# Reading the interface between a minibinder and an Asp23/Gls24 protein

The target is an Asp23/Gls24 family envelope stress response protein from Actinomadura, or possibly one domain of it: MATSLADRIAEAALACPDVTELTAGPRGRVMTRRAGPPLTGVTVGDGEIEVGVVVRYGRPLPEIAEDVRRLIRPLTGDRVIHILIADLADR

The starting binder has 92 residues: QPPPNDVSVILFFDLRNVKGKKLKRPYVVSIYILKGIKISKEEALKRAREKLKREGVSEEDIELILEAVEEIIKLGGVPPDNLLITVEENIN

Here is the predicted structure of the unmutated complex.
């Protein structure tokens, strides 16, 4: 079974210790369709990637976002990476 | 025109309640941290307030929404510069 780019991006984002889960965002738009259940929290476009995450409160949100971006960067080529933090866990 | 390539963080929050008070309508708040744009927190909040007033949002709800936005910025460690804030009614 081939792992899609979106699946690899999702796995990379979840490797960030501050990330508790992926989320489709408040409007439910960040996802990738596939044969089974849709992959929540990743959209791969021609020039851009969107990744929606829920994070543990603790570190400044911009630092968490940059760590997630760094983990994803090797997979994405020249695409712009948008990190959407849609909720805080353990508030 | 497409946004700058280096949008670093987009914070999305669904606001239905603020400090135990239910808003008359739900809102989605987006806080963009934008490299190269010099918009202060104060200016971004002013623009958001003006938009909400134009849309007929009650002063009570406006104050609750903006208070929530300030708390998010403070608790999230978001710098007070390079911000764009949008507030949109959440129809969902």
């Amino acid at each position: 079974m081939a792992t899609s780019l979106a699946d690899r991006i999702a796995e990379a984002a979840l490797a960030c210790p501050d990330v508790t889960e992926l989320t489709a965002g408040p409007r439910g738009r960040v996802m990738t369709r596939r044969a089974g259940p849709p992959l929540t929290g990743v959209t791969v476009g021609d020039g851009e990637i969107e990744v929606g995450v829920v994070v543990r409160y603790g570190r400044p949100l911009p630092e968490i976002a940059e760590d997630v971006r760094r983990l994803i960067r090797p997979l994405t080529g020249d695409r712009v990476i948008h990190i959407l933090i849609a909720d805080l866990a353990d508030r | 025109q497409p946004p700058p390539n280096d949008v670093s963080v987009i914070l999305f929050f669904d606001l239905r309640n603020v400090k135990g008070k239910k808003l008359k309508r739900p809102y989605v708040v987006s806080i963009y941290i934008l490299k190269g744009i010099k918009i202060s927190k104060e200016e971004a909040l002013k623009r958001a307030r003006e938009k909400l007033k134009r849309e007929g949002v009650s002063e009570e709800d406006i104050e609750l929404i903006l208070e929530a936005v300030e708390e998010i910025i403070k608790l999230g460690g978001v710098p007070p510069d390079n911000l764009l804030i949008t507030v949109e009614e959440n129809i969902n």

All structures here are computed, and each effect on binding comes from a calculation on the interface, with nothing measured in the lab.

The site centres on a target strand running from Val80 to Ile85. The binder's first strand pairs with it through backbone hydrogen bonds from Ile10 and Phe12. Beside the target strand lies a helical surface carrying Leu61, Pro62, Ala65, Arg69 and Arg73, and a nearby target loop presents Pro26, Arg27 and Arg29. Each mutant is made from the running best, initially the starting binder, and compared with it.

## The paired strands and their surroundings

Binder Ile10 bonds through its backbone to target Ile83 and Ile85, while binder Glu88, on the third strand, only grazes target Arg27. Does changing isoleucine 10 to lysine and glutamate 88 to aspartate make the association less stable?

Prediction: No, stability is about the same. Lys10 keeps both backbone bonds, forms a salt bridge with target Glu50 and rests against His82, while Asp88 still only grazes Arg27. The added contacts bring no evident net benefit, and neither change is kept.

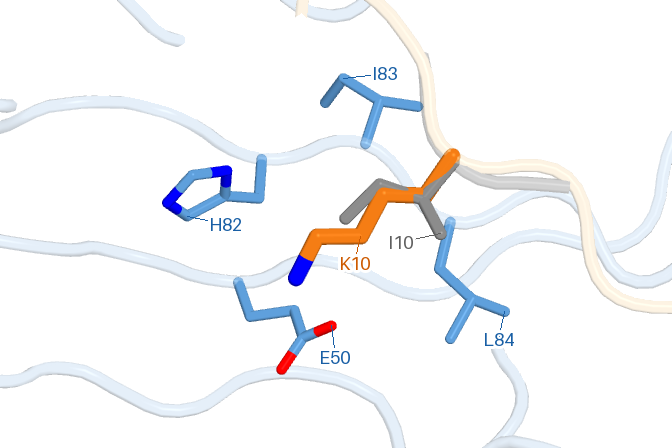
Isoleucine 10 to lysine, with the old side chain gray, the new one orange, and target Glu50, His82, Ile83 and Leu84 blue. Each close-up shows one of several predicted models, with close polar atoms joined by dashes; the text follows the consensus of the predictions, so the two can differ.

Binder Asn5, in the loop before the first strand, brushes target Val80. What is your best estimate: does asparagine 5 to tryptophan strengthen, weaken or preserve binding?

Prediction: Preserves it, by this estimate. The large ring finds no lasting contact with the target, which probably explains the indifference. Asn5 stays.

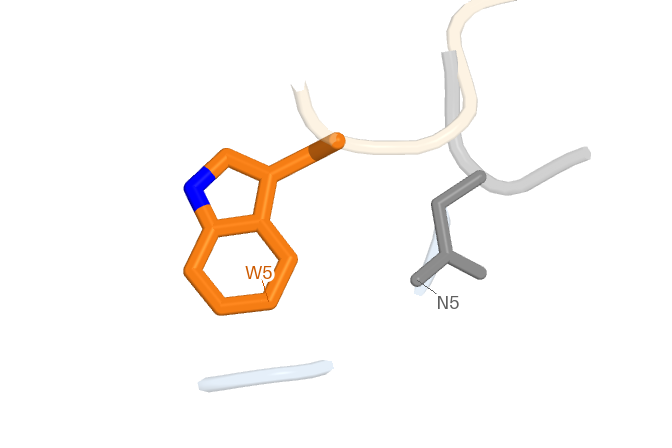
Asparagine 5 to tryptophan, with the old binder laid onto the new pose and no target residue near enough to draw.

Binder Phe12 lies against target Pro26 and Leu84. Binder Gly76, in the second helix, makes a backbone hydrogen bond with target Leu61. Up, down or flat: binding after phenylalanine 12 to isoleucine and glycine 76 to phenylalanine?

Prediction: Far down. The mutant cannot be placed reliably on the target, so its contacts are unknown. A ring may be hard to fit where glycine sat, but either change could be responsible, and both are dropped.

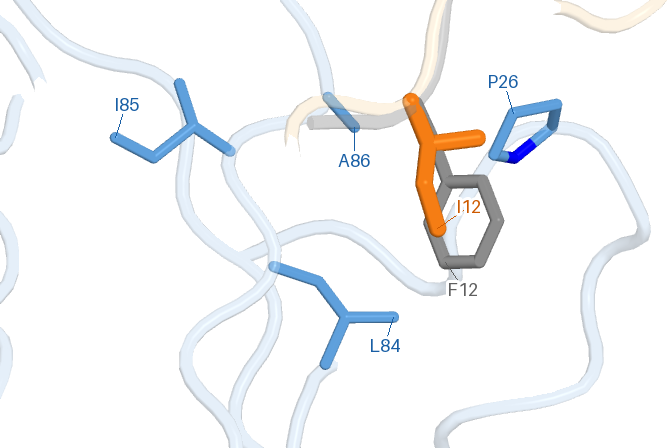
Phenylalanine 12 to isoleucine, with the mutant laid onto the earlier pose beside target Pro26, Leu84, Ile85 and Ala86.

Binder Leu11 nestles against target Leu61 and Ile85, and the binder's loop residue Gly77 skims target Pro60 and Pro62. After leucine 11 to aspartate and glycine 77 to leucine, how well does this binder bind?

Prediction: Probably less well than before. No trustworthy arrangement of the complex emerges. Pressing a charge against hydrophobic side chains is usually costly, which makes Asp11 a suspect, though Leu77 may contribute. Neither is kept.

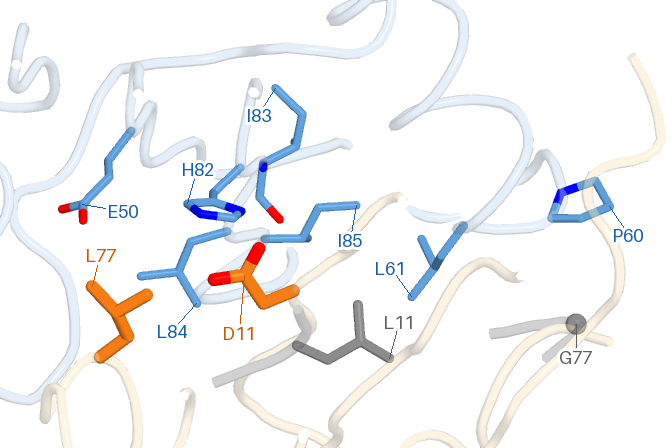
Leucine 11 to aspartate and glycine 77 to leucine, with target residues including Pro60, Leu61 and Ile85.

## The target loop at Pro26

Binder Phe12 offers target Pro26 and Leu84 a hydrophobic ring, and its backbone bonds to Ile85. So if I change phenylalanine 12 to glutamate, does binding go down?

Prediction: No, it goes up. Glu12 retains those contacts and adds a salt bridge to target Arg27, while binder Phe13 settles against target Ala86. Glutamate's methylene groups probably supply enough packing, leaving its charged tip to meet the arginine. Glu12 enters the running best.

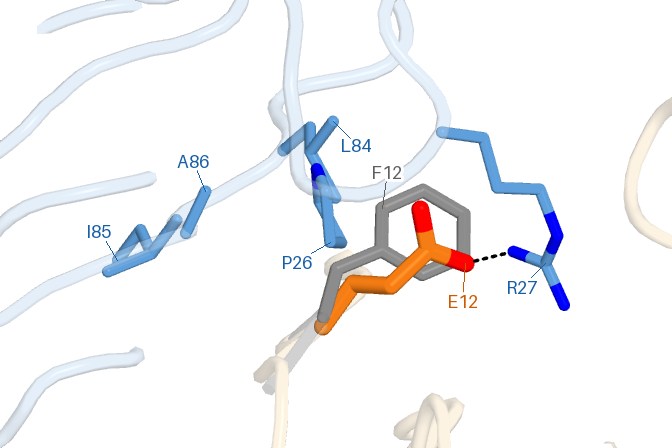
Phenylalanine 12 to glutamate, among target Pro26, Arg27, Leu84, Ile85 and Ala86.

Binder Glu12 now combines packing with a salt bridge to target Arg27. Does glutamate 12 to tryptophan make the association less stable?

Prediction: Yes, it becomes less stable. Trp12 touches target Pro26, Leu84 and Ala86, but the salt bridge goes. Binder Phe13 also leaves Ala86, and binder Val28 leaves Arg27. Extra surface seems a poor substitute for charge here, so Glu12 stays.

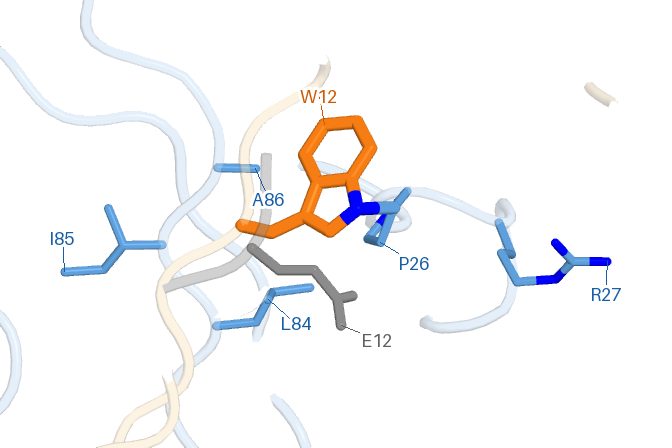
Glutamate 12 to tryptophan, among target Pro26, Arg27, Leu84, Ile85 and Ala86.

## The helical surface and Tyr57

Binder Leu75, in the second helix, leans on target Tyr57. Would you estimate that leucine 75 to isoleucine strengthens, weakens or preserves binding?

Prediction: Preserves it. Ile75 still meets Tyr57 and also reaches target Leu88. Two hydrophobic side chains of equal size apparently serve equally well, and Leu75 remains.

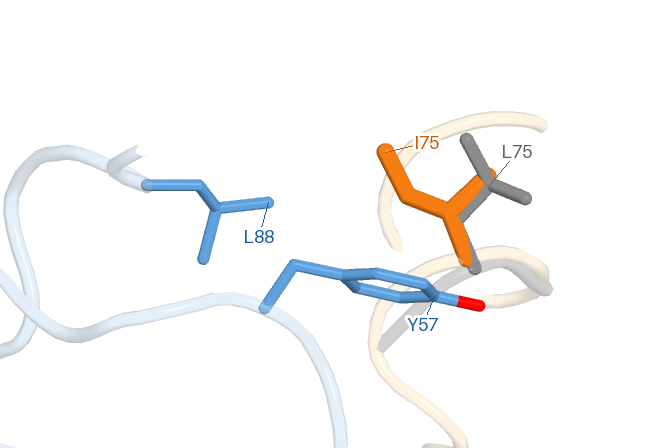
Leucine 75 to isoleucine, beside target Tyr57 and Leu88.

Binder Val7 sits just before the first strand and has no consistent contact with the target. Up, down or flat: binding after valine 7 to aspartate?

Prediction: Up, by a wide margin. Asp7 lies against target Arg69, forms salt bridges with Arg69 and Arg73, and hydrogen bonds to the backbone of Ile81. Binder Ser8 gains a backbone bond to Ile81 too, and binder Glu12 gains a salt bridge to target Arg29. The carboxylate probably anchors this end of the strand and helps the pairing extend. Asp7 joins Glu12 in the running best.

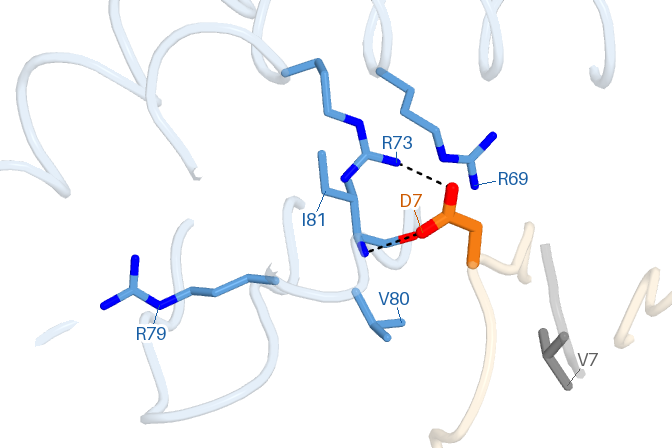
Valine 7 to aspartate, with the old binder laid onto the new pose near target Arg69, Arg73, Arg79, Val80 and Ile81.

Binder Gly76 holds target Leu61 through its backbone alone. After glycine 76 to tyrosine, how well does the binder bind?

Prediction: Probably less well than before. Tyr76 keeps the backbone bond and adds packing against target Tyr57, Leu61 and Leu88, so the contacts do not explain the loss. Perhaps the end of this helix needs a backbone shape that glycine adopts more easily. Gly76 stays.

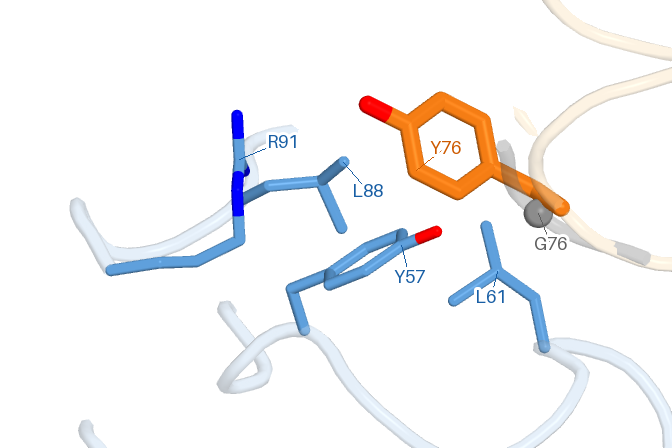
Glycine 76 to tyrosine, near target Tyr57, Leu61, Leu88 and Arg91.

## The ends of the first strand and their neighbours

Binder Ser8 hydrogen bonds to target His82 and, through its backbone, to Arg69, Ile81 and Ile83. Binder Glu12 pairs with target Arg27 and Arg29. So if I change serine 8 to tyrosine and glutamate 12 to serine, does binding go down?

Prediction: Yes, it drops sharply. Tyr8 rests on His82 but loses the hydrogen bonds to His82 and Ile81. Ser12 still touches target Pro26 and Leu84 but forms no salt bridge. Binder Ile33 gains contact with target Pro62. Losses at either end of the strand could explain the drop, and both changes are discarded.

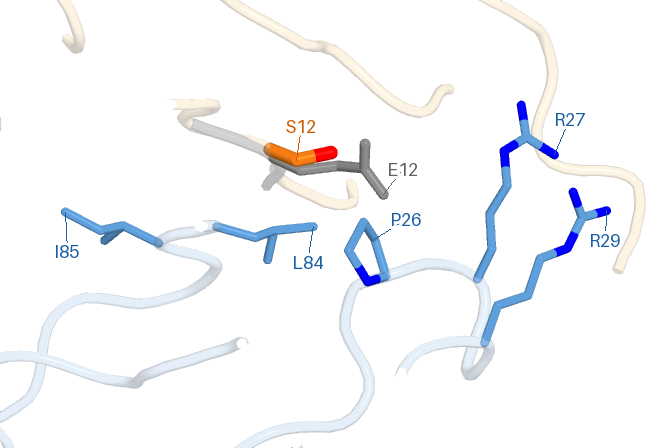
Glutamate 12 to serine, with target Pro26, Arg27, Arg29, Leu84 and Ile85.

In the running best, Glu12 has its two arginine partners, and Ile33, on the binder's second strand, only just reaches target Pro62. Do glutamate 12 to phenylalanine and isoleucine 33 to valine make the association less stable?

Prediction: Yes, much less stable. Phe12 covers target Pro26, Leu84 and Ala86 without either salt bridge, binder Phe13 loses Ala86, and Val33 has no regular target contact. The missing charge is a likely cause, though Val33 may share the blame. Neither change is kept.

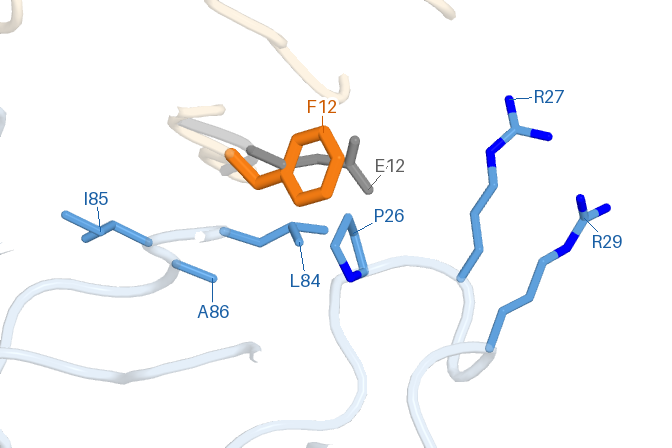
Glutamate 12 to phenylalanine, with target residues including Pro26, Arg27, Arg29 and Ala86.

Binder Asn17, in the loop after the first strand, lightly touches target Asp87. By your estimate, does asparagine 17 to tryptophan strengthen, weaken or preserve binding?

Prediction: Preserves it. Trp17 finds no stable partner on the target. The bridge from binder Glu12 to target Arg29 disappears without evident cost, suggesting that this particular bridge is dispensable. Asn17 stays.

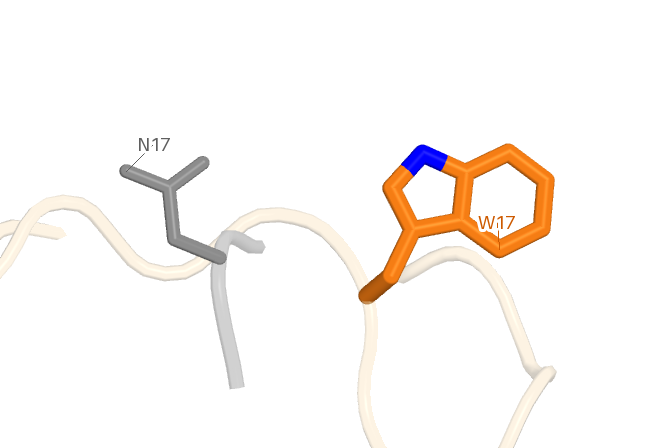
Asparagine 17 to tryptophan, with the old binder laid onto the new pose and no target residue close enough to show.

Binder Asp7 engages target Arg69, Arg73 and Ile81, while binder Phe13 lies along target Ala86, Asp87 and Leu88. Up, down or flat: binding after aspartate 7 to leucine and phenylalanine 13 to methionine?

Prediction: Steeply down. Leu7 makes only a backbone hydrogen bond to Arg69, and Met13 loses Ala86. Binder Ser8 gives up its bonds to target Ile81 and Ile83, and Glu12 its bridge to target Arg29. Given the effect of introducing Asp7 alone, its removal probably matters, but Met13 is never tested separately. Both changes are dropped.

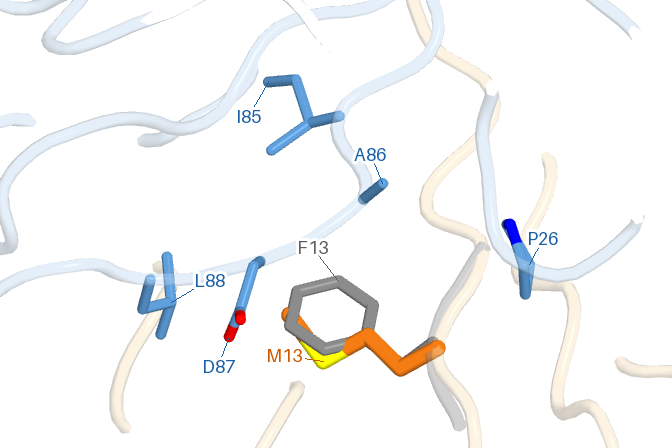
Phenylalanine 13 to methionine, with target Pro26, Ile85, Ala86, Asp87 and Leu88.

Binder Ile33 makes only glancing contact with target Pro62. After isoleucine 33 to threonine, how well does the binder bind?

Prediction: Probably less well than before. Thr33 has no persistent target contact, but so small a loss hardly explains the result. The larger, more hydrophobic isoleucine may support the binder's own fold, and it stays.

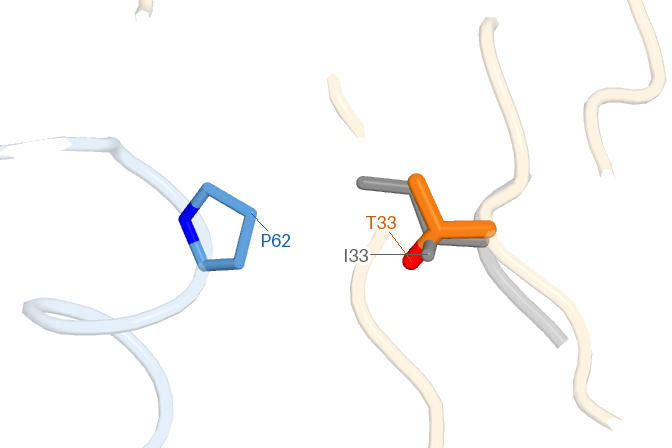
Isoleucine 33 to threonine, beside target Pro62.

Binder Asp6, in the opening loop, brushes target Val80 and His82. So if I change aspartate 6 to leucine, does binding go down?

Prediction: No, it holds steady. The backbones of binder Leu6 and Pro3 hydrogen bond to His82, and binder Pro2 rests against it. Unlike position 7, this position seems to have little need for a charge. The change is not kept.

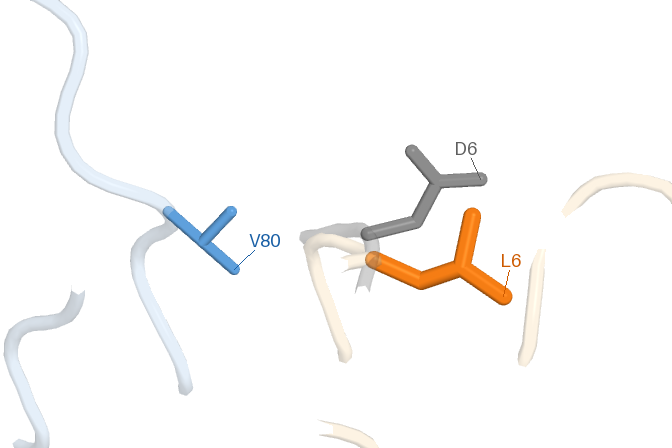
Aspartate 6 to leucine, beside target Val80.

## The target's flanking loops

Binder Glu12 sits on target Pro26 and Leu84 and bridges to Arg27 and Arg29. Does glutamate 12 to tyrosine make the association less stable?

Prediction: Yes, far less stable. Tyr12 adds packing with target Ala86 and a backbone bond to Asp87, but forfeits both salt bridges. Binder Phe13 loses Ala86, and binder Leu75 loses target Tyr57. A neutral hydroxyl apparently cannot replace a carboxylate beside these arginines, so Glu12 stays.

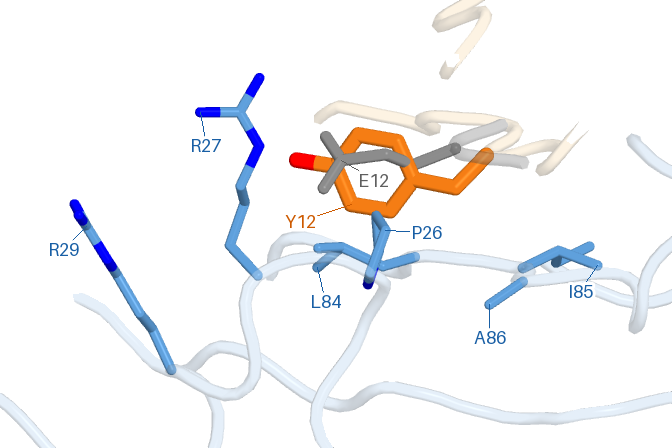
Glutamate 12 to tyrosine, with target residues including Pro26, Arg27, Arg29 and Leu84.

Binder Leu75 rests against target Tyr57. What would you estimate for leucine 75 to phenylalanine: does it strengthen, weaken or preserve binding?

Prediction: Preserves it, by this estimate. Phe75 keeps the packing and adds a hydrogen bond from its backbone to Tyr57, while binder Glu12 loses target Arg29. The position seems tolerant of different hydrophobic shapes, and Leu75 remains.

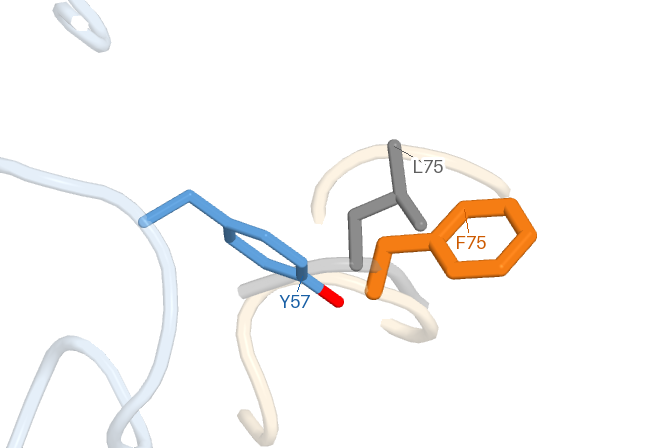
Leucine 75 to phenylalanine, beside target Tyr57.

Binder Asp6 grazes target Val80 and His82, and binder Val28, on the second strand, lies against target Pro26 and Arg27. Up, down or flat: binding after aspartate 6 to glutamate and valine 28 to isoleucine?

Prediction: Up. Glu6 and Ile28 touch the same target residues as their predecessors, so the contacts offer no clear explanation. Isoleucine may fill the space by Pro26 more snugly, but neither change can be credited alone. Both are carried forward.

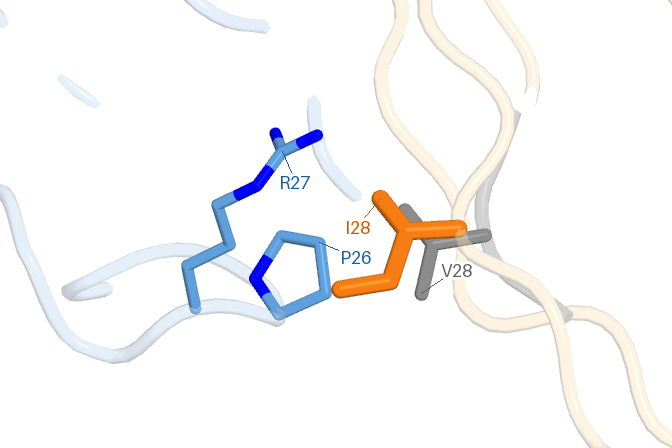
Valine 28 to isoleucine, beside target Pro26 and Arg27.

## The whole interface

The best design overall carries aspartate 6 to glutamate, valine 7 to aspartate, phenylalanine 12 to glutamate and valine 28 to isoleucine. It is predicted to bind far better than the start, and its interface is modelled with confidence.

Its sequence is: QPPPNEDSVILEFDLRNVKGKKLKRPYIVSIYILKGIKISKEEALKRAREKLKREGVSEEDIELILEAVEEIIKLGGVPPDNLLITVEENIN

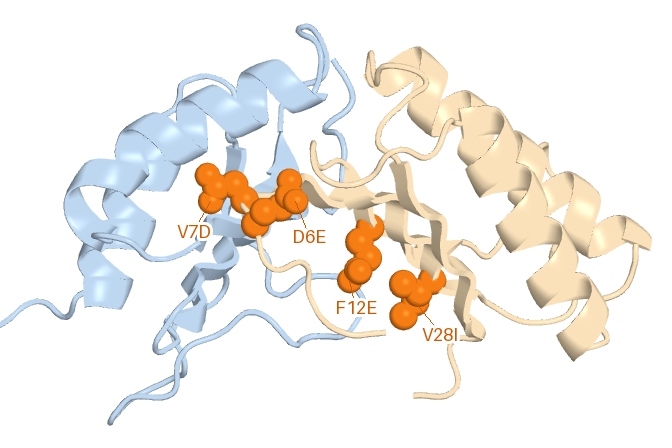
The whole final complex, with the target pale blue, the binder pale orange, and side chains that differ from the start as orange spheres.

What, then, does this target want? The predictions favor a binder strand whose residues 8, 10 and 12 pair with the backbone of target Ile81, Ile83 and Ile85, with an acidic side chain near each end. Binder Asp7 meets target Arg69 and Arg73, and binder Glu12 meets target Arg27 and, less consistently, Arg29.

Between those charges, the favored design keeps a small polar Ser8 beside target His82, and hydrophobic Val9 and Leu11 against target Ala65, Leu61 and Ile85. Around the strand it has hydrophobic side chains at binder positions 13, 28 and 75, isoleucine at 33 and glycine at 76.

The predictions argue against aromatic rings at binder positions 12 and 76 and threonine at 33. With less certainty, because they come only in paired changes, they also disfavor leucine at 7, tyrosine at 8 and aspartate at 11. Tryptophan at loop positions 5 or 17 gains nothing. At this site, predicted binding benefits more from a well-placed negative charge than from a larger side chain that touches more of the target.